# An antibody Fv against a Nitrosocosmicus monooxygenase

A surface that mixes acidic, basic and hydrophobic side chains poses a chemical problem: covering its nonpolar patches also strips water from neighbouring charges. The site on the antibiotic biosynthesis monooxygenase of Nitrosocosmicus was such a surface. All structures and binding effects described here were computed, and none was measured.

Target: MSTPNNQVRVIVLINAKEGKKQELLDLFMPLINPPRKREGNISYTFNSSIEDPNELLFDEVWESKEAYDKHYNSQESVELRAKVQNLVSKPIEFKLFREITAS

Starting Fv: VH: QVQLQESGAEVMKPGASVKISCKATGYTESYGYYEWMKQRPGGGLEYIGEIVPYNGYIYYNEKFKGKATFTADTSSNTAYMQLSSLTSEDSAVYYCARSDYNGTYWGQGTTLTVSS VL: DIELTQSPATLSVTPGDSVSLSCRASQSVSWLLHWYQQKSHEPPRLLIKYTSSRQSGIPSRFSGSGSGTDFTLSINSVETEDFGMYFCGQSYNELKTFGGGTKLEIK

The two are predicted to dock like this:
């Protein structure tokens, strides 16, 4: 188990084209349960925006940036990004954070 | 290149137990997961389940609960499947497969014959 | 259980022919459908993963397509080494299942 200071949180913002949200959900839903198989993954949740019905978000926590990079560059991830590129209204955003903790 | 080597063929009596090994060699990271499949003569593949050594996750096909038990030794890159209370219905070829970010690789198969 | 139905059960062809093998799922498996080749007395070999992604070392004459419930493996200009059994398999849920297979044999 990594220390909290090595962990990264990844926020992935996805904006569906009008009428394409269900297609995106169908592509992403099978991935929700298998995150336990991803080496270095601590959590992996998929969320719908309350404020914008076409906005979706992955909230991921990884043991390290290296673990996330391996996931990001995996065949599964590359194939998924290729499948979704024509279903989104703008480029998907990937933002990496470190937790700020009280020490 | 990753290679999987399963333990050799087994001839067993009804009621016995057998433990099949699946050793990964070549360049491997300490991640990935193993899956087990059963194939009877002339039949298709049947999924037994999987083990993820990194985090301890195990899934068993309901049909094999109580029959199959998975373990793994990450230091030797070896997965194990034990089959208990053998019957003639357990006679088959058993395959392991390992998947990681580099791909999926299959073992050569272990033939199990259960006869009285 | 998600049932995968492959058709035809047997496909008799001459080398050089192009063929398509069908796999139909009893419910959507999205894009998580894979194709395997198994020759006599050999383990299965993964050909195509994620509907259409050809694995390393697999000749370009193999291609996959489809989505949801209907999937196709195409072999353009069958070679003598291609004869054998072909299975589809799904990884949509934890209980993975496989089709019954299509035998590709020489006419």
């Amino acid at each position: 188990m990594s220390t909290p200071n090595n962990q990264v949180r990844v926020i992935v913002l996805i904006n569906a084209k009008e009428g394409k949200k269900q297609e995106l959900l169908d592509l992403f839903m099978p991935l929700i349960n298998p995150p336990r198989k991803r080496e270095g993954n601590i959590s992996y949740t998929f969320n719908s925006s309350i404020e914008d019905p076409n906005e979706l978000l992955f909230d991921e926590v990884w043991e390290s940036k290296e673990a996330y990079d391996k996931h990001y560059n995996s065949q599964e991830s590359v194939e998924l990004r290729a499948k979704v590129q024509n279903l989104v209204s703008k480029p998907i955003e990937f933002k990496l954070f470190r937790e700020i903790t009280a020490s | 290149q990753v290679q999987l080597q399963e333990s050799g063929a087994e001839v067993m009596k009804p009621g016995a137990s057998v433990k099949i090994s699946c050793k990964a060699t070549g360049y491997t990271e300490s991640y990935g997961y193993y899956e087990w499949m059963k194939q009877r003569p002339g039949g298709g593949l049947e999924y037994i389940g999987e083990i993820v050594p990194y985090n301890g996750y195990i899934y068993y096909n309901e049909k094999f609960k109580g029959k199959a038990t998975f373990t793994a030794d990450t230091s030797s890159n070896t997965a194990y499947m034990q089959l208990s209370s053998l019957t003639s219905e357990d006679s088959a070829v058993y395959y392991c497969a390992r998947s990681d970010y580099n791909g999926t690789y299959w073992g050569q198969g272990t033939t199990l014959t259960v006869s009285s | 259980d998600i049932e995968l139905t492959q058709s035809p059960a047997t496909l008799s062809v001459t080398p050089g022919d192009s063929v398509s093998l069908s796999c139909r799922a009893s419910q959507s498996v999205s894009w998580l459908l894979h194709w395997y080749q198994q020759k006599s007395h050999e383990p299965p070999r993964l050909l195509i993963k994620y509907t259409s992604s050809r694995q390393s070392g697999i000749p370009s004459r193999f291609s996959g397509s489809g989505s949801g419930t209907d999937f196709t493996l195409s072999i353009n200009s069958v070679e003598t080494e291609d004869f054998g059994m072909y299975f589809c398999g799904q990884s949509y849920n934890e209980l993975k299942t496989f089709g019954g297979g299509t035998k590709l044999e020489i006419k």

The prefixes H: and L: mark the binder's heavy and light chains, each numbered sequentially; unprefixed residues belong to the target. Each round altered the incumbent, the best design so far, and swaps were carried forward only where stated.

## The heavy and light loops across the site

Round 1 changed H:asparagine 55 to aspartate and L:leucine 32 to tyrosine. The asparagine had hydrogen-bonded to the Arg36 backbone, and the leucine had rested on Pro30. Predicted affinity decreased sharply. No reliable pose emerged, leaving both added charge and added bulk as possible causes.

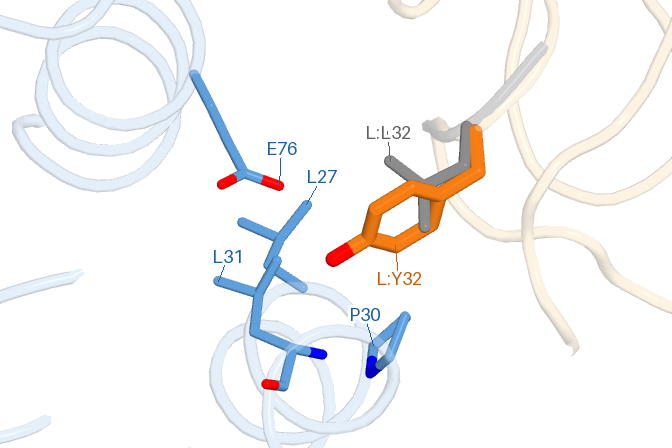
L:leucine 32 (gray) to tyrosine (orange), overlaid on the earlier pose, with target Leu27, Pro30 and Leu31 in blue. Only one of the repeated predictions is pictured each time, with dashes for its possible hydrogen bonds; the text follows the consensus of the predictions, so the two can differ.

Round 2 swapped H:tyrosine 31 to phenylalanine, H:tyrosine 101 to glutamate and L:serine 30 to proline. H:Tyr31 had contacted Glu39, H:Tyr101 had lain against Lys70, His71 and Ser74, and L:Ser30 had bonded to the Asp26 backbone. Predicted affinity was far lower. The complex could not be modelled confidently, and no single swap could be blamed.

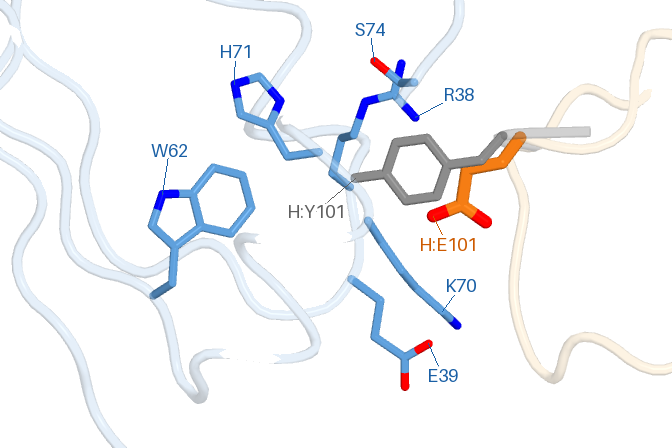
H:tyrosine 101 to glutamate, near Lys70, His71 and Ser74.

Round 3 combined H:asparagine 55 to lysine, H:asparagine 102 to aspartate and L:tyrosine 50 to leucine. H:Asn55 had bonded to the Arg36 backbone, H:Asn102 had lacked a steady partner, and L:Tyr50 had covered Gln75, Glu76 and Glu79. Predicted affinity increased, and all three swaps were kept. H:Lys55 bonded to the backbones of Arg36 and Asn41, L:Leu50 touched Glu76, and H:Asp102 remained unengaged. Lysine's longer reach may have helped, although its contribution was not isolated.

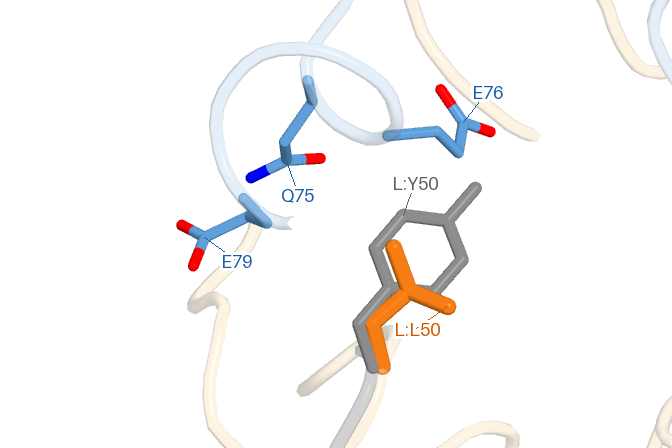
L:tyrosine 50 to leucine, beside Gln75, Glu76 and Glu79.

Round 4 changed H:lysine 55 to serine, H:aspartate 100 to tyrosine and L:leucine 50 to isoleucine. The lysine had made those backbone bonds, the aspartate had grazed Arg38, and the leucine had met Glu76. A large decrease in predicted affinity followed, with no dependable pose to explain it.

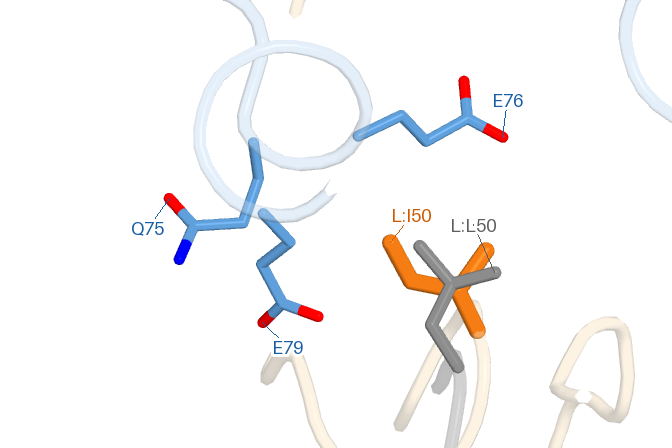
L:leucine 50 to isoleucine, beside Gln75, Glu76 and Glu79.

## Around Lys37 and the flanking helices

Round 5 swapped H:valine 52 to tryptophan, where the valine had leaned on Lys37. Predicted affinity was higher, and the variant became the incumbent. The indole spanned Lys37 and Arg38, while H:Ser30 gained a hydrogen bond to Glu39 and H:Tyr31 engaged Arg38 and Lys70. In this setting, these gains apparently outweighed contacts lost by H:Tyr33 and H:Tyr54.

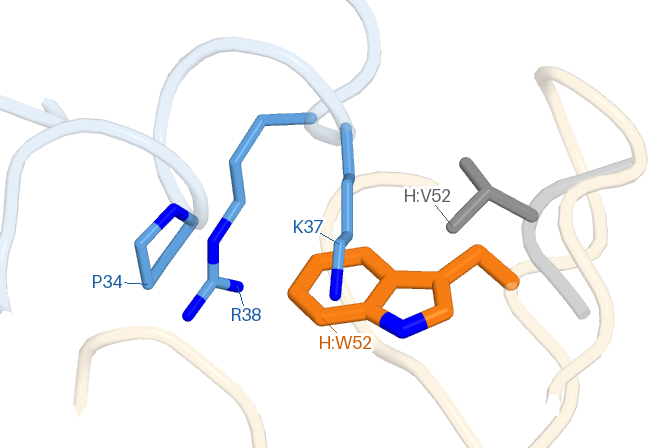
H:valine 52 to tryptophan, with Pro34, Lys37 and Arg38.

Round 6 changed H:serine 30 to glycine and L:serine 30 to proline. The serines had bonded to Glu39 and the Asp26 backbone, respectively. Predicted affinity decreased. Both replacements only brushed those partners, and the H:Glu29 salt bridge to Lys70 disappeared. Losing one or both hydroxyls plausibly contributed.

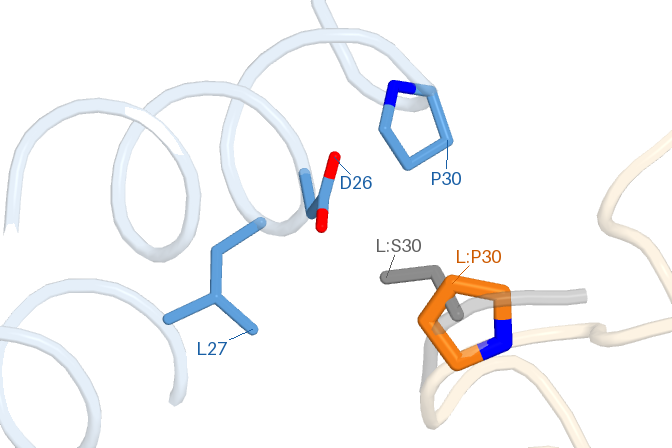
L:serine 30 to proline, near Asp26, Leu27 and Pro30.

Round 7 swapped H:lysine 55 to glutamate. In the incumbent, the lysine bonded to the backbones of Arg36, Arg38 and Asn41. Predicted affinity was much lower, and no trustworthy pose was found. Backbone carbonyls need hydrogen-bond donors, so a carboxylate probably suited this loop poorly.

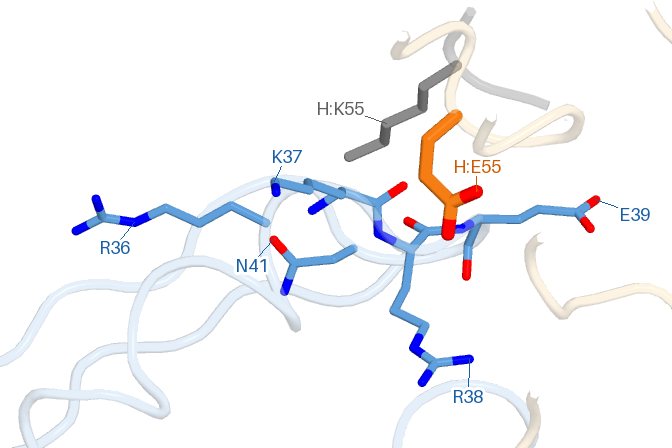
H:lysine 55 to glutamate, overlaid on the earlier pose near Arg36, Arg38 and Asn41.

Round 8 combined H:glycine 32 to aspartate, H:lysine 55 to tyrosine and L:tryptophan 31 to alanine. The glycine had made no steady contact, the lysine had held the same backbone stretch, and the tryptophan had nestled among Leu27, Leu31, Glu79, Leu80 and Lys83. Predicted affinity decreased steeply. The pose became uncertain; emptying the hydrophobic patch was one of several possible causes.

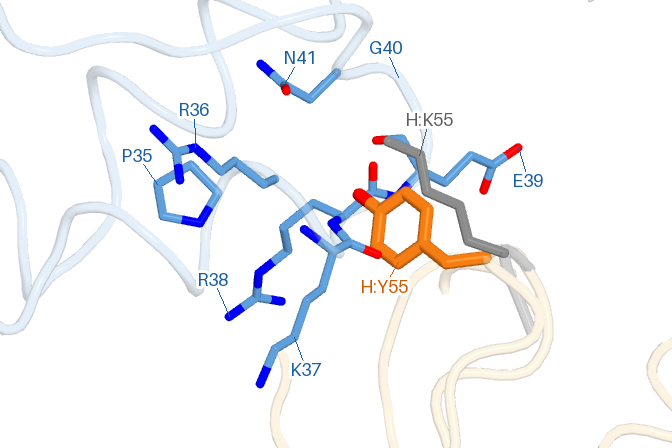
H:lysine 55 to tyrosine, overlaid on the earlier pose beside Pro35 through Asn41.

Round 9 changed H:tyrosine 54 to glutamate, replacing a ring that had rested against Glu39. Predicted affinity was far lower. The glutamate found no stable partner, and H:Tyr31 and H:Lys55 lost hydrogen bonds. Repulsion from Glu39 may have unsettled these loops.

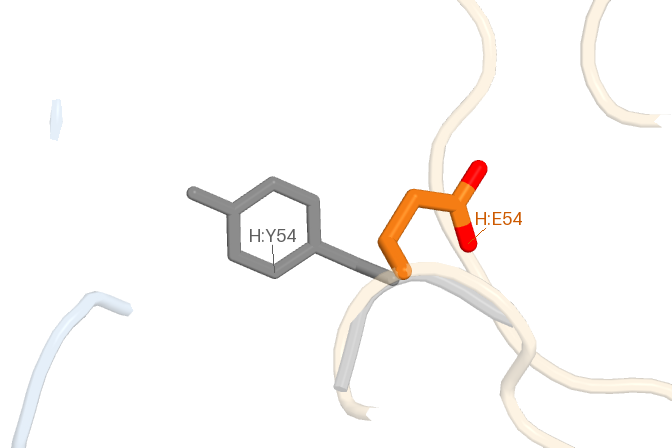
H:tyrosine 54 to glutamate, with the old binder overlaid on the new pose and no target residue near enough to draw.

Round 10 swapped H:glycine 32 to alanine, H:tyrosine 101 to leucine and L:leucine 50 to methionine. The glycine had been unengaged, the tyrosine had touched Arg38, Lys70, His71 and Ser74, and the leucine had met Glu76 and Glu79. Predicted affinity decreased greatly, and the binder could not be placed reliably. As in round 2, losing H:Tyr101 was a plausible but unisolated cause.

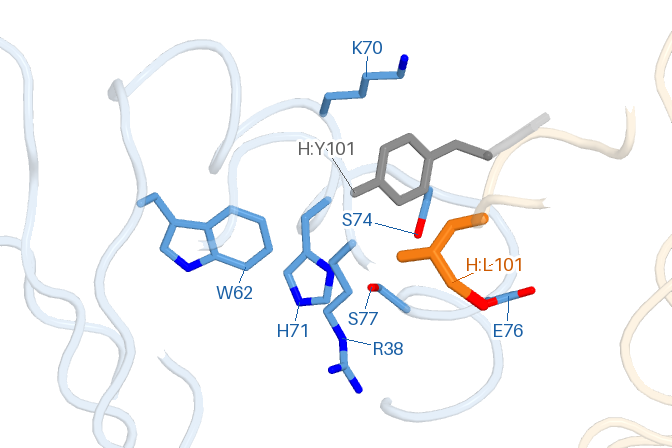
H:tyrosine 101 to leucine, among Arg38, Lys70, His71 and Ser74.

Round 11 changed H:tryptophan 52 to methionine, where the indole had covered Lys37 and Arg38. Predicted affinity was lower. Methionine reached only Lys37, and the contacts gained by H:Ser30 and H:Tyr31 in round 5 vanished, suggesting that the indole had supported that particular arrangement.

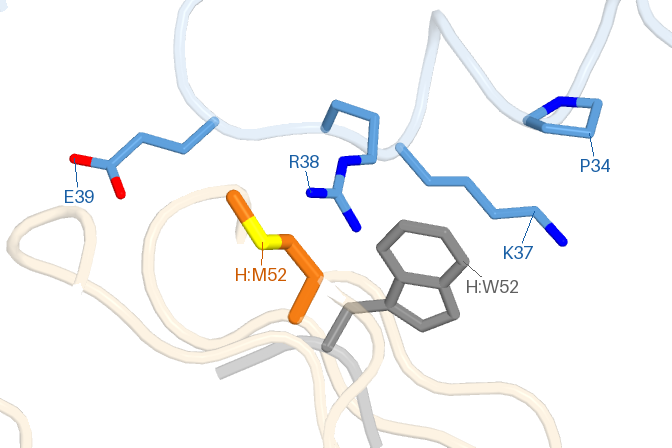
H:tryptophan 52 to methionine, near Lys37, Arg38 and Glu39.

## Charged side chains and the rim

Round 12 swapped H:glutamate 50 to leucine. The glutamate had formed a salt bridge with Lys37. Predicted affinity decreased sharply. The leucine made no lasting contact and the pose shifted, suggesting that the charge pair had positioned the heavy chain.

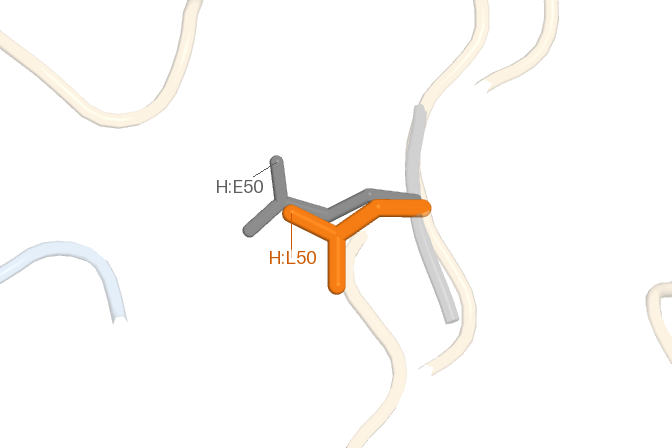
H:glutamate 50 to leucine, with the old binder overlaid on the new pose and no target residue within drawing range.

Round 13 changed L:serine 30 to arginine, where the serine had bonded to the Asp26 backbone. The variant had lower predicted affinity. Arginine kept that bond and added packing and a salt bridge with Asp26, so the contacts did not explain the result.

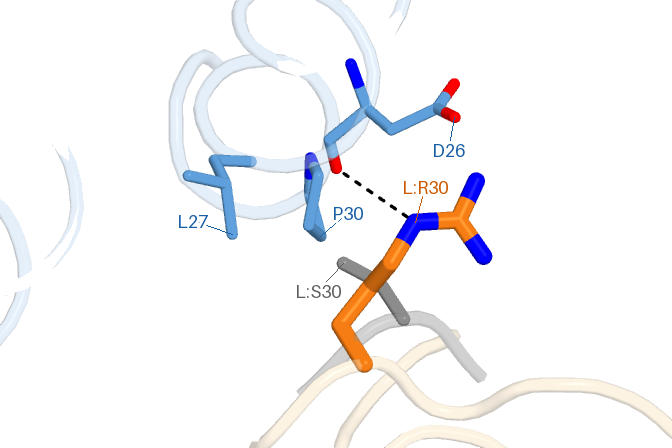
L:serine 30 to arginine, near Asp26, Leu27 and Pro30.

Round 14 combined H:tryptophan 52 to aspartate, L:leucine 50 to tyrosine and L:glutamine 55 to histidine. The tryptophan had covered Lys37 and Arg38, the leucine had touched Glu76 and Glu79, and the glutamine had skimmed Gln75. Predicted affinity was much lower. In a shifted pose, L:Tyr50 hydrogen-bonded to Glu76, but H:Asp52 merely grazed Arg36 and L:His55 had no steady partner. Lost heavy-chain contacts probably outweighed the gains.

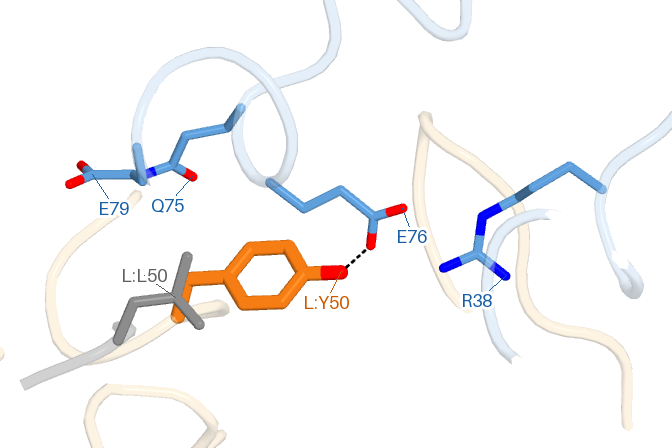
L:leucine 50 to tyrosine, beside Gln75, Glu76 and Glu79.

Round 15 swapped H:glycine 103 to isoleucine and L:glutamate 94 to aspartate. Neither original residue had steadily touched the target. Predicted affinity decreased greatly. The binder moved, L:Asp94 brushed Asn33 and H:Asp100 paired with Arg38, while H:Glu29 and H:Tyr31 lost Lys70. A branched side chain in place of glycine may have reshaped CDR-H3, but the swaps were not separated.

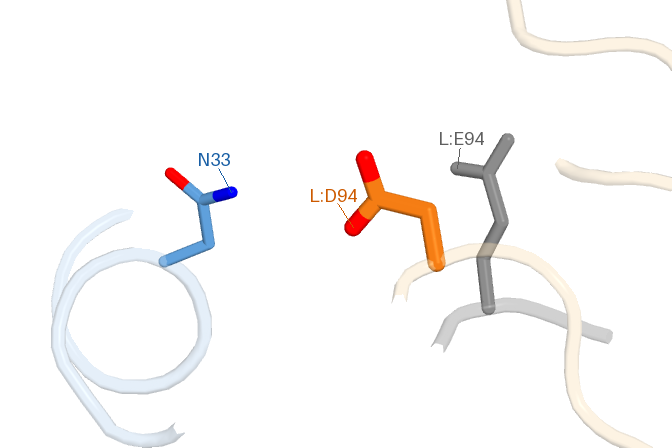
L:glutamate 94 to aspartate, near Asn33.

Round 16 changed H:tryptophan 52 to valine and H:tyrosine 54 to glutamine. The tryptophan had lain over Lys37 and Arg38, and the tyrosine against Glu39. Predicted affinity increased, and both swaps were kept. The valine scarcely reached Lys37 and the glutamine had no steady contact, but H:Tyr31 now bonded to the Lys37 and Arg38 backbones. That rearrangement may have helped, although the contacts explained the gain only partly: H:Ser30 lost its bond, and H:Glu29 left Lys70 to sit near the like-charged Glu39.

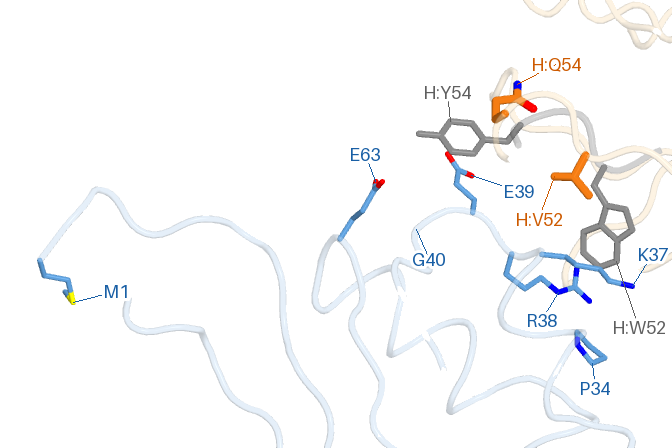
H:tryptophan 52 to valine and H:tyrosine 54 to glutamine, with Lys37, Arg38 and Glu39.

## The whole interface

Round 16 gave the best design, with far higher predicted affinity than the start and a confidently modelled interface. It differed from the start by H:Gln54, H:Lys55, H:Asp102 and L:Leu50.

Final Fv: VH: QVQLQESGAEVMKPGASVKISCKATGYTESYGYYEWMKQRPGGGLEYIGEIVPQKGYIYYNEKFKGKATFTADTSSNTAYMQLSSLTSEDSAVYYCARSDYDGTYWGQGTTLTVSS VL: DIELTQSPATLSVTPGDSVSLSCRASQSVSWLLHWYQQKSHEPPRLLIKLTSSRQSGIPSRFSGSGSGTDFTLSINSVETEDFGMYFCGQSYNELKTFGGGTKLEIK

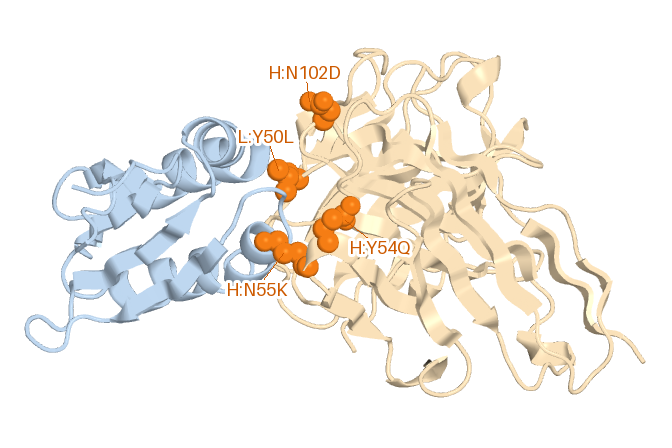
The final complex, with the target pale blue, the binder pale orange and side chains that differ from the start as orange spheres.

The predictions favored an acidic partner for Lys37 at H:Glu50, joined in the final model by L:Glu94, and hydrogen-bond donors for the nearby backbone at H:Tyr31 and H:Lys55. They also favored keeping the aromatics H:Tyr101, against Arg38, Lys70 and His71, and L:Trp31, on the leucine patch, although both were only replaced alongside other swaps. A small polar serine suited L:30. Preference at H:52 depended on context: tryptophan beat valine and methionine beside H:Tyr54, yet valine with neutral H:Gln54 did better still.

The predictions disfavored acids at H:54 and H:55, leucine at H:50, and the pairing of H:Ile103 with L:Asp94, even though the residues that pair replaced had not steadily touched the target.